# Side-chain changes in a minibinder designed against BamE

The target is the outer membrane protein assembly factor BamE from Rhizomicrobium.

Target sequence: MAVQPPAPLPTPAPARPKRIVKEETKEPERLASVDPKSLIGLQPNAVERLLGSPTNVTRSTPSLVWTYAGQGCSFKVVFYPDIKTESFHALKFSASNGEDNSCIRNILTVKSNGPS

Starting sequence of the 64-residue binder: LFFFLFFFKNRREFRRYMRRIRRYLEDILEEMRRNGEITAEEMIEILAWFDYFVLEGLRELERR

A model of the two together, with the target as the first chain:
């Protein structure tokens, strides 16, 4: 059946189910984490909202590569052309040490050490 | 590249046509991949180049 709307995101965003929902919302450690797989399909501005500005931008036509330097690792996001949106979208990512989850978490932790 | 764009009146017509071509190209490449004539990586690269040139064409048509 349809189980779409109510559960997903107790959004701090607009719609809060006015009923007693479980909320929605988020644990602190979850707020600081980004699943690397969630980057797939995102346009550069969406990736920038999640990870911040890249350390380096490299054009490797037909792709565009963003590199984030962390402590002890670098994380790359590779964008490819997308005719549907007339833009680029992320199709690949990798951490230099092979630990994608820990590398991206390290990058986010460094960026959020101030106010988050 | 610019010669080809002369045949299209607007961006929507160009995009629709090129997306149709892309489907045919994808079908051909998939068959070649299955036959071992190209690798999956080569197929991805060919499609990426195709898409890149389509985006360049769309950018040029935007000026009209």
């Amino acid at each position: 059946m349809a189980v779409q709307p109510p559960a997903p995101l107790p959004t701090p965003a607009p719609a809060r189910p006015k009923r007693i929902v479980k909320e929605e919302t988020k644990e602190p450690e979850r707020l600081a984490s980004v699943d690397p797989k969630s980057l797939i399909g995102l346009q550069p501005n969406a990736v920038e909202r999640l990870l911040g500005s890249p350390t380096n931008v490299t054009r490797s036509t037909p792709s565009l590569v963003w590199t984030y330097a962390g402590q002890g690792c670098s994380f790359k996001v590779v964008f490819y052309p997308d005719i549907k949106t007339e833009s680029f979208h992320a199709l690949k990512f990798s951490a230099s040490n092979g630990e994608d989850n820990s590398c991206i978490r390290n990058i986010l932790t460094v960026k959020s050490n101030g106010p988050s | 590249l610019f010669f080809f764009l002369f045949f299209f009146k607007n961006r929507r017509e160009f995009r629709r046509y090129m997306r149709r071509i892309r489907r045919y190209l994808e079908d051909i490449l998939e068959e070649m991949r299955r036959n071992g004539e190209i690798t999956a990586e080569e197929m991805i690269e060919i499609l990426a180049w195709f898409d890149y040139f389509v985006l360049e064409g769309l950018r040029e048509l935007e000026r009209r």

All structures and binding effects described here are computed predictions, not experimental observations.

## Round 1. Arg22→Tyr

Following Arg22→Tyr, the complex is predicted to show impaired binding. Either side chain, on the binder's second helix, only grazes the target's Ile83. The binder's Glu45 gains contact with target Tyr80, but its Asp51 now lies near target Asp82, and repulsion between these acids may contribute to the loss. The starting design remains the current lead.

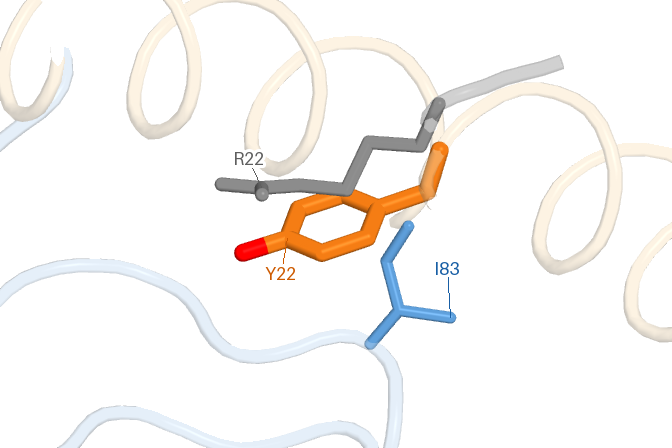
Arg22→Tyr beside target Ile83, with the old side chain in gray, the new in orange and target residues in blue. Throughout, dashed lines are the polar contacts of just the one model drawn; the description keeps to bonds found in a majority of the models.

## Round 2. Arg15→Lys and Arg22→Tyr

Bearing Arg15→Lys and Arg22→Tyr, the binder is expected to bind with about unchanged strength. On the second helix, Lys15 keeps the arginine's contact with target Ile83 and salt bridge to Glu86, and adds a hydrogen bond to the backbone of target Lys84. Since Tyr22 alone is unfavorable, the lysine plausibly offsets it. Neither mutation is kept.

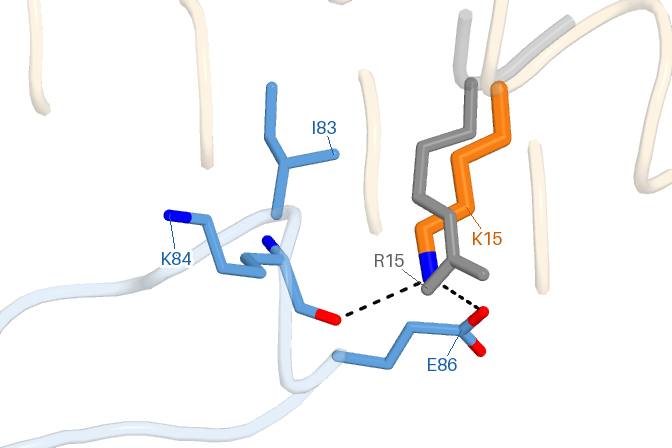
Arg15→Lys with target Ile83, Lys84 and Glu86.

## Round 3. Leu55→Ala

The binder bearing Leu55→Ala is predicted to underperform the current lead by a wide margin. Leu55 reaches from the third helix to Pro81 and Glu86 in the target's strands, and with alanine the complex cannot be modelled reliably. A methyl group is probably too short to fill that space, and leucine stays.

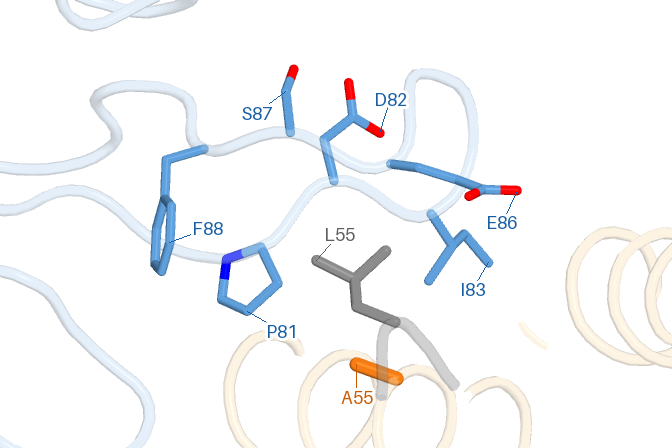
Leu55→Ala near target Pro81, Ile83 and Glu86.

## Round 4. Arg11→Leu and Tyr52→Phe

Predicted binding strength for the Arg11→Leu, Tyr52→Phe variant seems level with the current lead. Leu11 gives up a salt bridge to target Glu86, but the binder's Arg19 forms one, perhaps compensating. On the third helix, Phe52 rests against target Thr61 and Pro62 as tyrosine does, suggesting that the hydroxyl is dispensable. The pair is not retained.

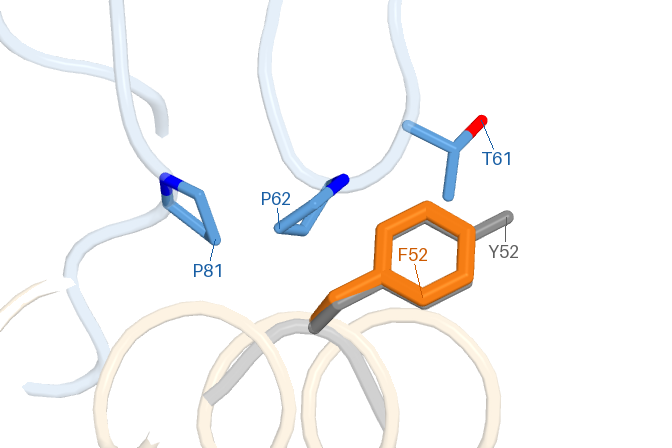
Tyr52→Phe with target Thr61, Pro62 and Pro81.

## Round 5. Asn10→Asp

The loop mutation Asn10→Asp in the binder leaves predicted binding essentially as it is. Neither residue touches the target consistently, so the added charge probably has little to act on. Asn10 stays.

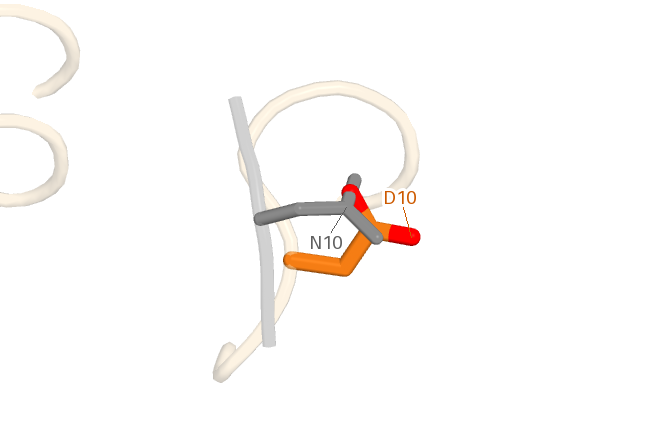
Asn10→Asp, with no target residue near enough to draw.

## Round 6. Tyr52→Leu and Leu55→Arg

Following Tyr52→Leu and Leu55→Arg, modelled binding is severely impaired. The original residues cover target Thr61, Pro62, Pro81 and Glu86, whereas the variant has no dependable placement. Losing a ring and putting a charge against proline could each be costly, but the effects cannot be separated. Both are discarded.

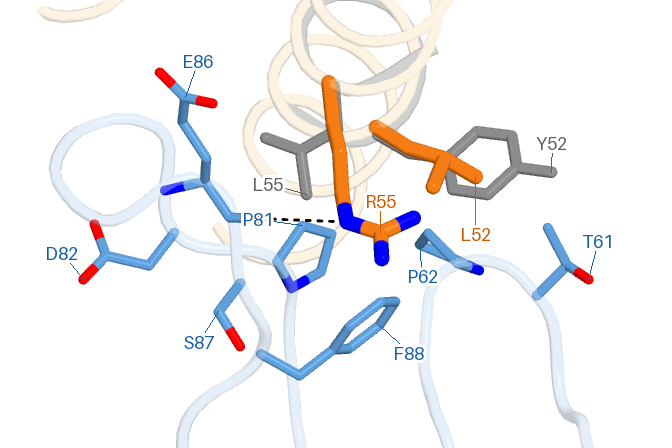
Tyr52→Leu and Leu55→Arg near target Thr61, Pro62, Pro81 and Glu86.

## Round 7. Arg23→Asp

Bearing Arg23→Asp, the binder is predicted to bind about as strongly as before. This second-helix position makes no lasting target contact with either residue, which may explain why charge reversal is tolerated. The current lead is unchanged.

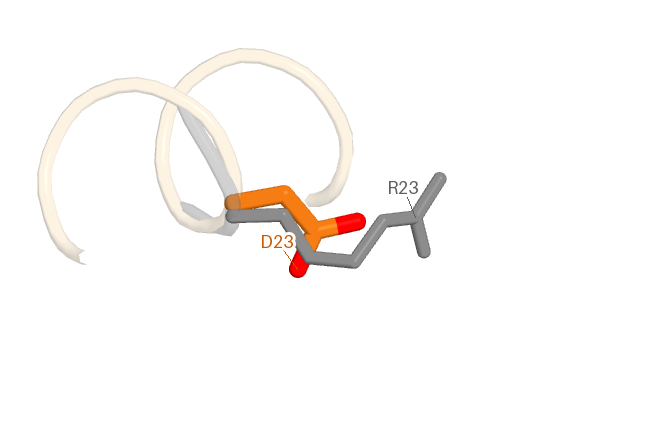
Arg23→Asp, with no target residue within drawing range.

## Round 8. Arg15→Ile and Arg19→Leu

The binder bearing Arg15→Ile and Arg19→Leu performs like the current lead in the predictions. Ile15 touches target Glu86 but loses the salt bridge and the contact with Ile83, while Leu19, a helical turn away, still meets Ile83. Nonpolar contact may make up for the lost charge pair. Neither is adopted.

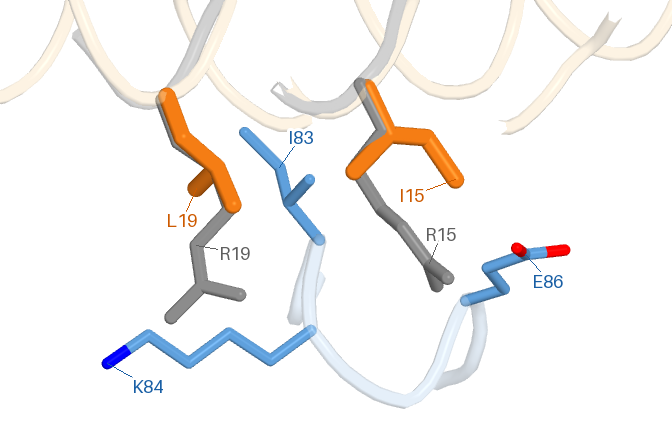
Arg15→Ile and Arg19→Leu with target Ile83, Lys84 and Glu86.

## Round 9. Asp51→Ser and Arg59→Lys

Predicted binding strength for the Asp51→Ser, Arg59→Lys variant seems higher than for the current lead. Both sit on the third helix, where Ser51 preserves contact with target Pro81 and Ile83 and position 59 remains unengaged. The binder's Arg15, Arg19 and Arg22 gain contacts with target Glu86, Lys84 and Ile83, respectively. A neutral serine may suit this nonpolar spot beside target Asp82 better than an acid, although it is not tested alone. This variant becomes the current lead.

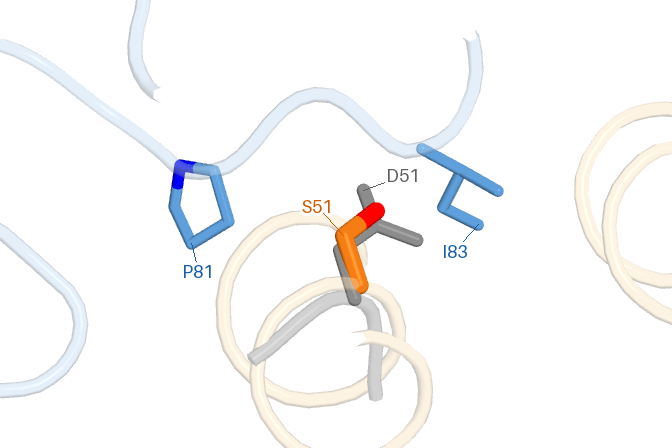
Asp51→Ser with target Pro81 and Ile83.

## Round 10. Phe50→Arg and Tyr52→Lys

The third-helix mutations Phe50→Arg and Tyr52→Lys greatly weaken predicted binding. Phe50 lies against target Ile83 and Tyr52 against Thr61 and Pro62, and without them no trustworthy complex emerges. Charged chains are presumably poor substitutes for rings on these largely nonpolar surfaces, though either mutation could be responsible. Both rings stay.

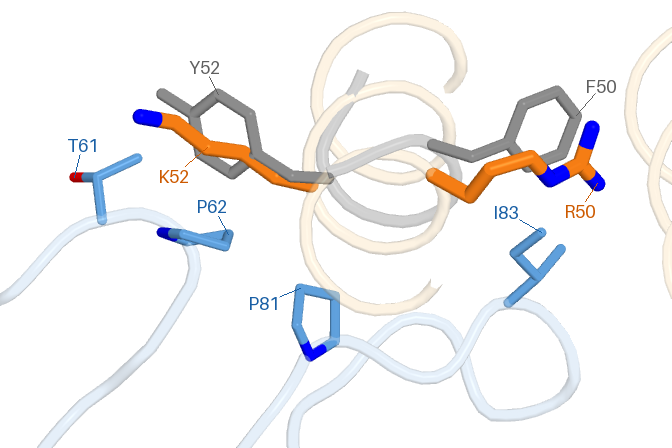
Phe50→Arg and Tyr52→Lys, overlaid on the earlier design's pose, near target Thr61, Pro62 and Ile83.

## Round 11. Val54→Ala

Following Val54→Ala, the complex shows roughly unchanged predicted binding. Alanine still reaches target Ile83 from the third helix, and the binder's Met18 joins that contact, possibly making up the lost bulk. Val54 is retained.

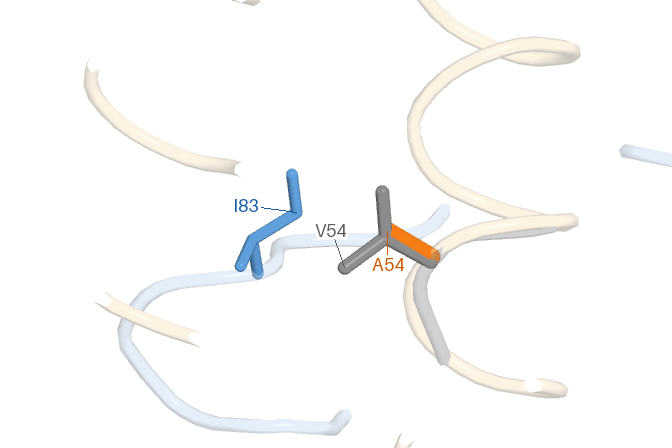
Val54→Ala beside target Ile83.

## Round 12. Arg11→Lys and Arg15→Ile

Bearing Arg11→Lys and Arg15→Ile, the binder is expected to bind less strongly. Lys11 maintains its salt bridge to target Glu86, but Ile15 loses both its own bridge and the Ile83 contact, and the binder's Glu62 comes close to the like-charged Glu86. Ile15 is tolerated alongside Leu19 in round 8, so any cost it carries appears to depend on context. The pair is dropped.

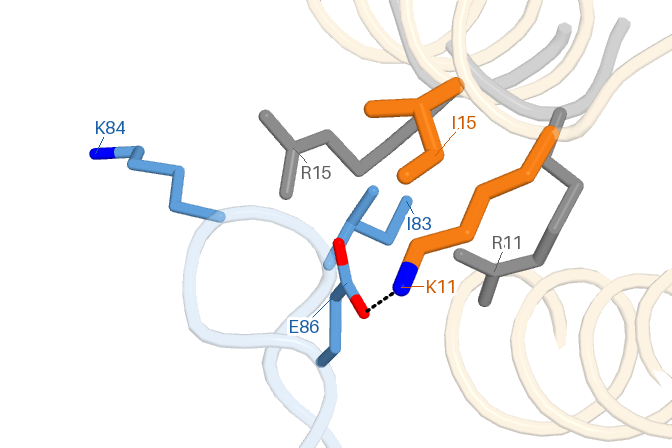
Arg11→Lys and Arg15→Ile with target Ile83, Lys84 and Glu86.

## Round 13. Tyr52→Asn and Leu55→Ala

The binder bearing Tyr52→Asn and Leu55→Ala is predicted to fall far below the current lead. Smaller side chains replace those covering target Thr61, Pro62, Pro81 and Glu86, and the binding arrangement becomes uncertain. Ala55 alone has a similar effect in round 3, so little can be inferred about Asn52. Neither is kept.

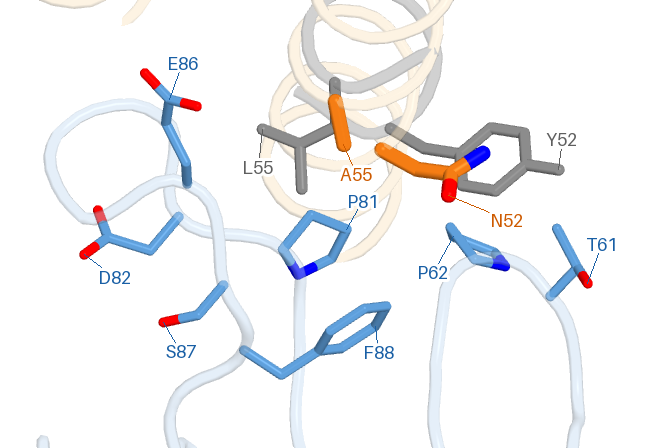
Tyr52→Asn and Leu55→Ala, overlaid on the earlier design's pose, near target Thr61, Pro62, Pro81 and Glu86.

## Round 14. Ala48→Gly

Computed binding strength for the Ala48→Gly variant seems higher than for the current lead. Alanine sits against target Pro62 and Tyr80, whereas glycine only brushes these and Pro81. Further along the third helix, however, Ile44 gains contact with target Lys92 and Glu45 hydrogen-bonds to Tyr80. Glycine usually destabilizes helices, but removing the methyl may let this one settle more closely. The variant becomes the current lead.

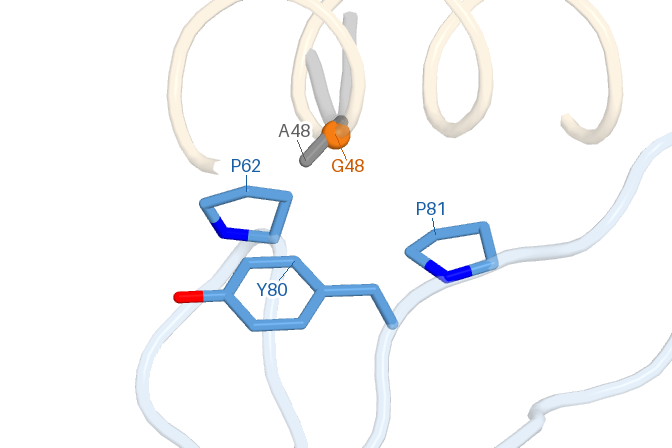
Ala48→Gly with target Pro62, Tyr80 and Pro81.

## Round 15. Arg19→Val

The second-helix mutation Arg19→Val leaves predicted binding much as it is. Valine keeps the contacts with target Ile83 and Lys84 and removes a positive charge near that lysine. The lack of benefit suggests that the repulsion is minor. Arg19 stays.

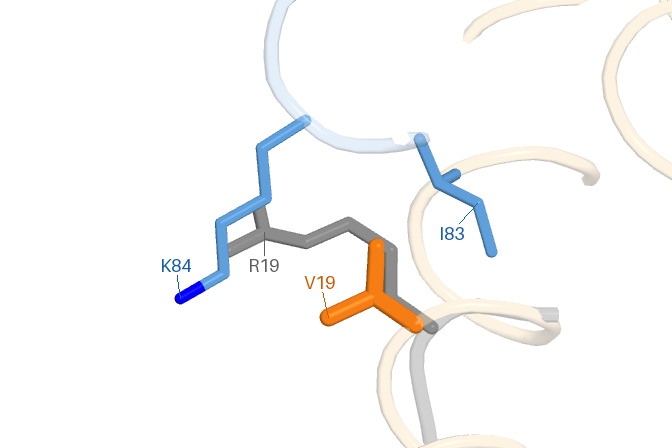
Arg19→Val with target Ile83 and Lys84.

## Round 16. Arg15→Gln and Phe50→Leu

Following Arg15→Gln and Phe50→Leu, predicted binding is sharply impaired. In the current lead, Arg15 pairs with target Glu86 and hydrogen-bonds to the Lys84 backbone, while Phe50 touches Ile83. The variant cannot be positioned with confidence. Because uncharged Ile15 preserves a complex in earlier rounds, losing the ring may matter, but neither mutation is isolated. Both are discarded.

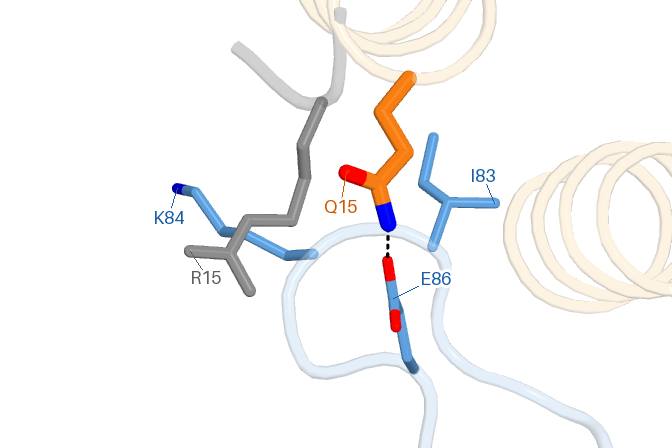
Arg15→Gln near target Ile83, Lys84 and Glu86.

## Round 17. Arg15→Lys and Glu41→Asp

Bearing Arg15→Lys and Glu41→Asp, the binder is predicted to bind more strongly. Lys15 retains the arginine's interactions and adds contact with target Lys84. On the third helix, Glu41 only skims target Lys92, whereas the shorter Asp41 forms a salt bridge with it. Either change may contribute, and both are carried forward.

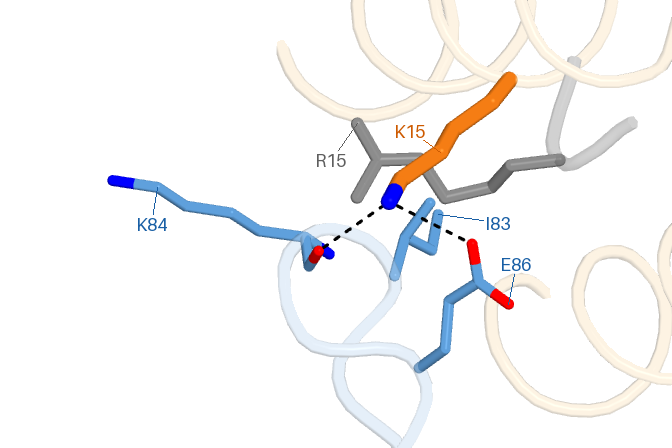
Arg15→Lys with target Ile83, Lys84 and Glu86.

## The resulting design and the target's preferences

The best design overall combines Arg15→Lys, Glu41→Asp, Ala48→Gly, Asp51→Ser and Arg59→Lys. Its interface is modelled with confidence, and its predicted binding far exceeds that of the starting design.

Final sequence: LFFFLFFFKNRREFKRYMRRIRRYLEDILEEMRRNGEITADEMIEILGWFSYFVLEGLKELERR

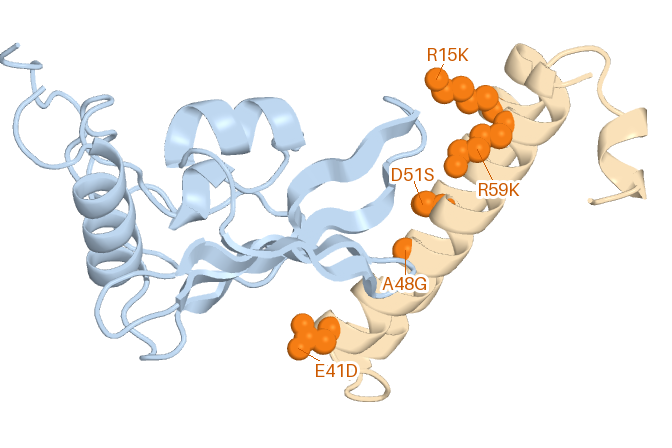
The whole final complex, with the target in pale blue, the binder in pale orange and side chains that differ from the start as orange spheres.

The predictions favor a largely nonpolar center on the binder's third helix. Leu55, against target Pro81 and Glu86, has the clearest individual support. Trp49 and an aromatic residue at 52 cover the target's Thr61–Pro62 loop, while Phe50 and Val54 meet Ile83, although Trp49 is never varied and alanine suffices at 54. Small residues are favored near target Tyr80 and Pro81: glycine at 48 and, less certainly, serine at 51.

Around this center, the predictions favor complementary polar groups, with the binder's Lys15 and Arg11 facing target Glu86, Asp41 facing Lys92, and Glu45 hydrogen-bonding to Tyr80. Binder positions 10, 19 and 23 tolerate the changes tried. The changes to avoid are shortening Leu55 to alanine, introducing Tyr22 alone and, on the evidence of paired mutations only, removing the rings at 50 and 52 or combining Lys11 with Ile15.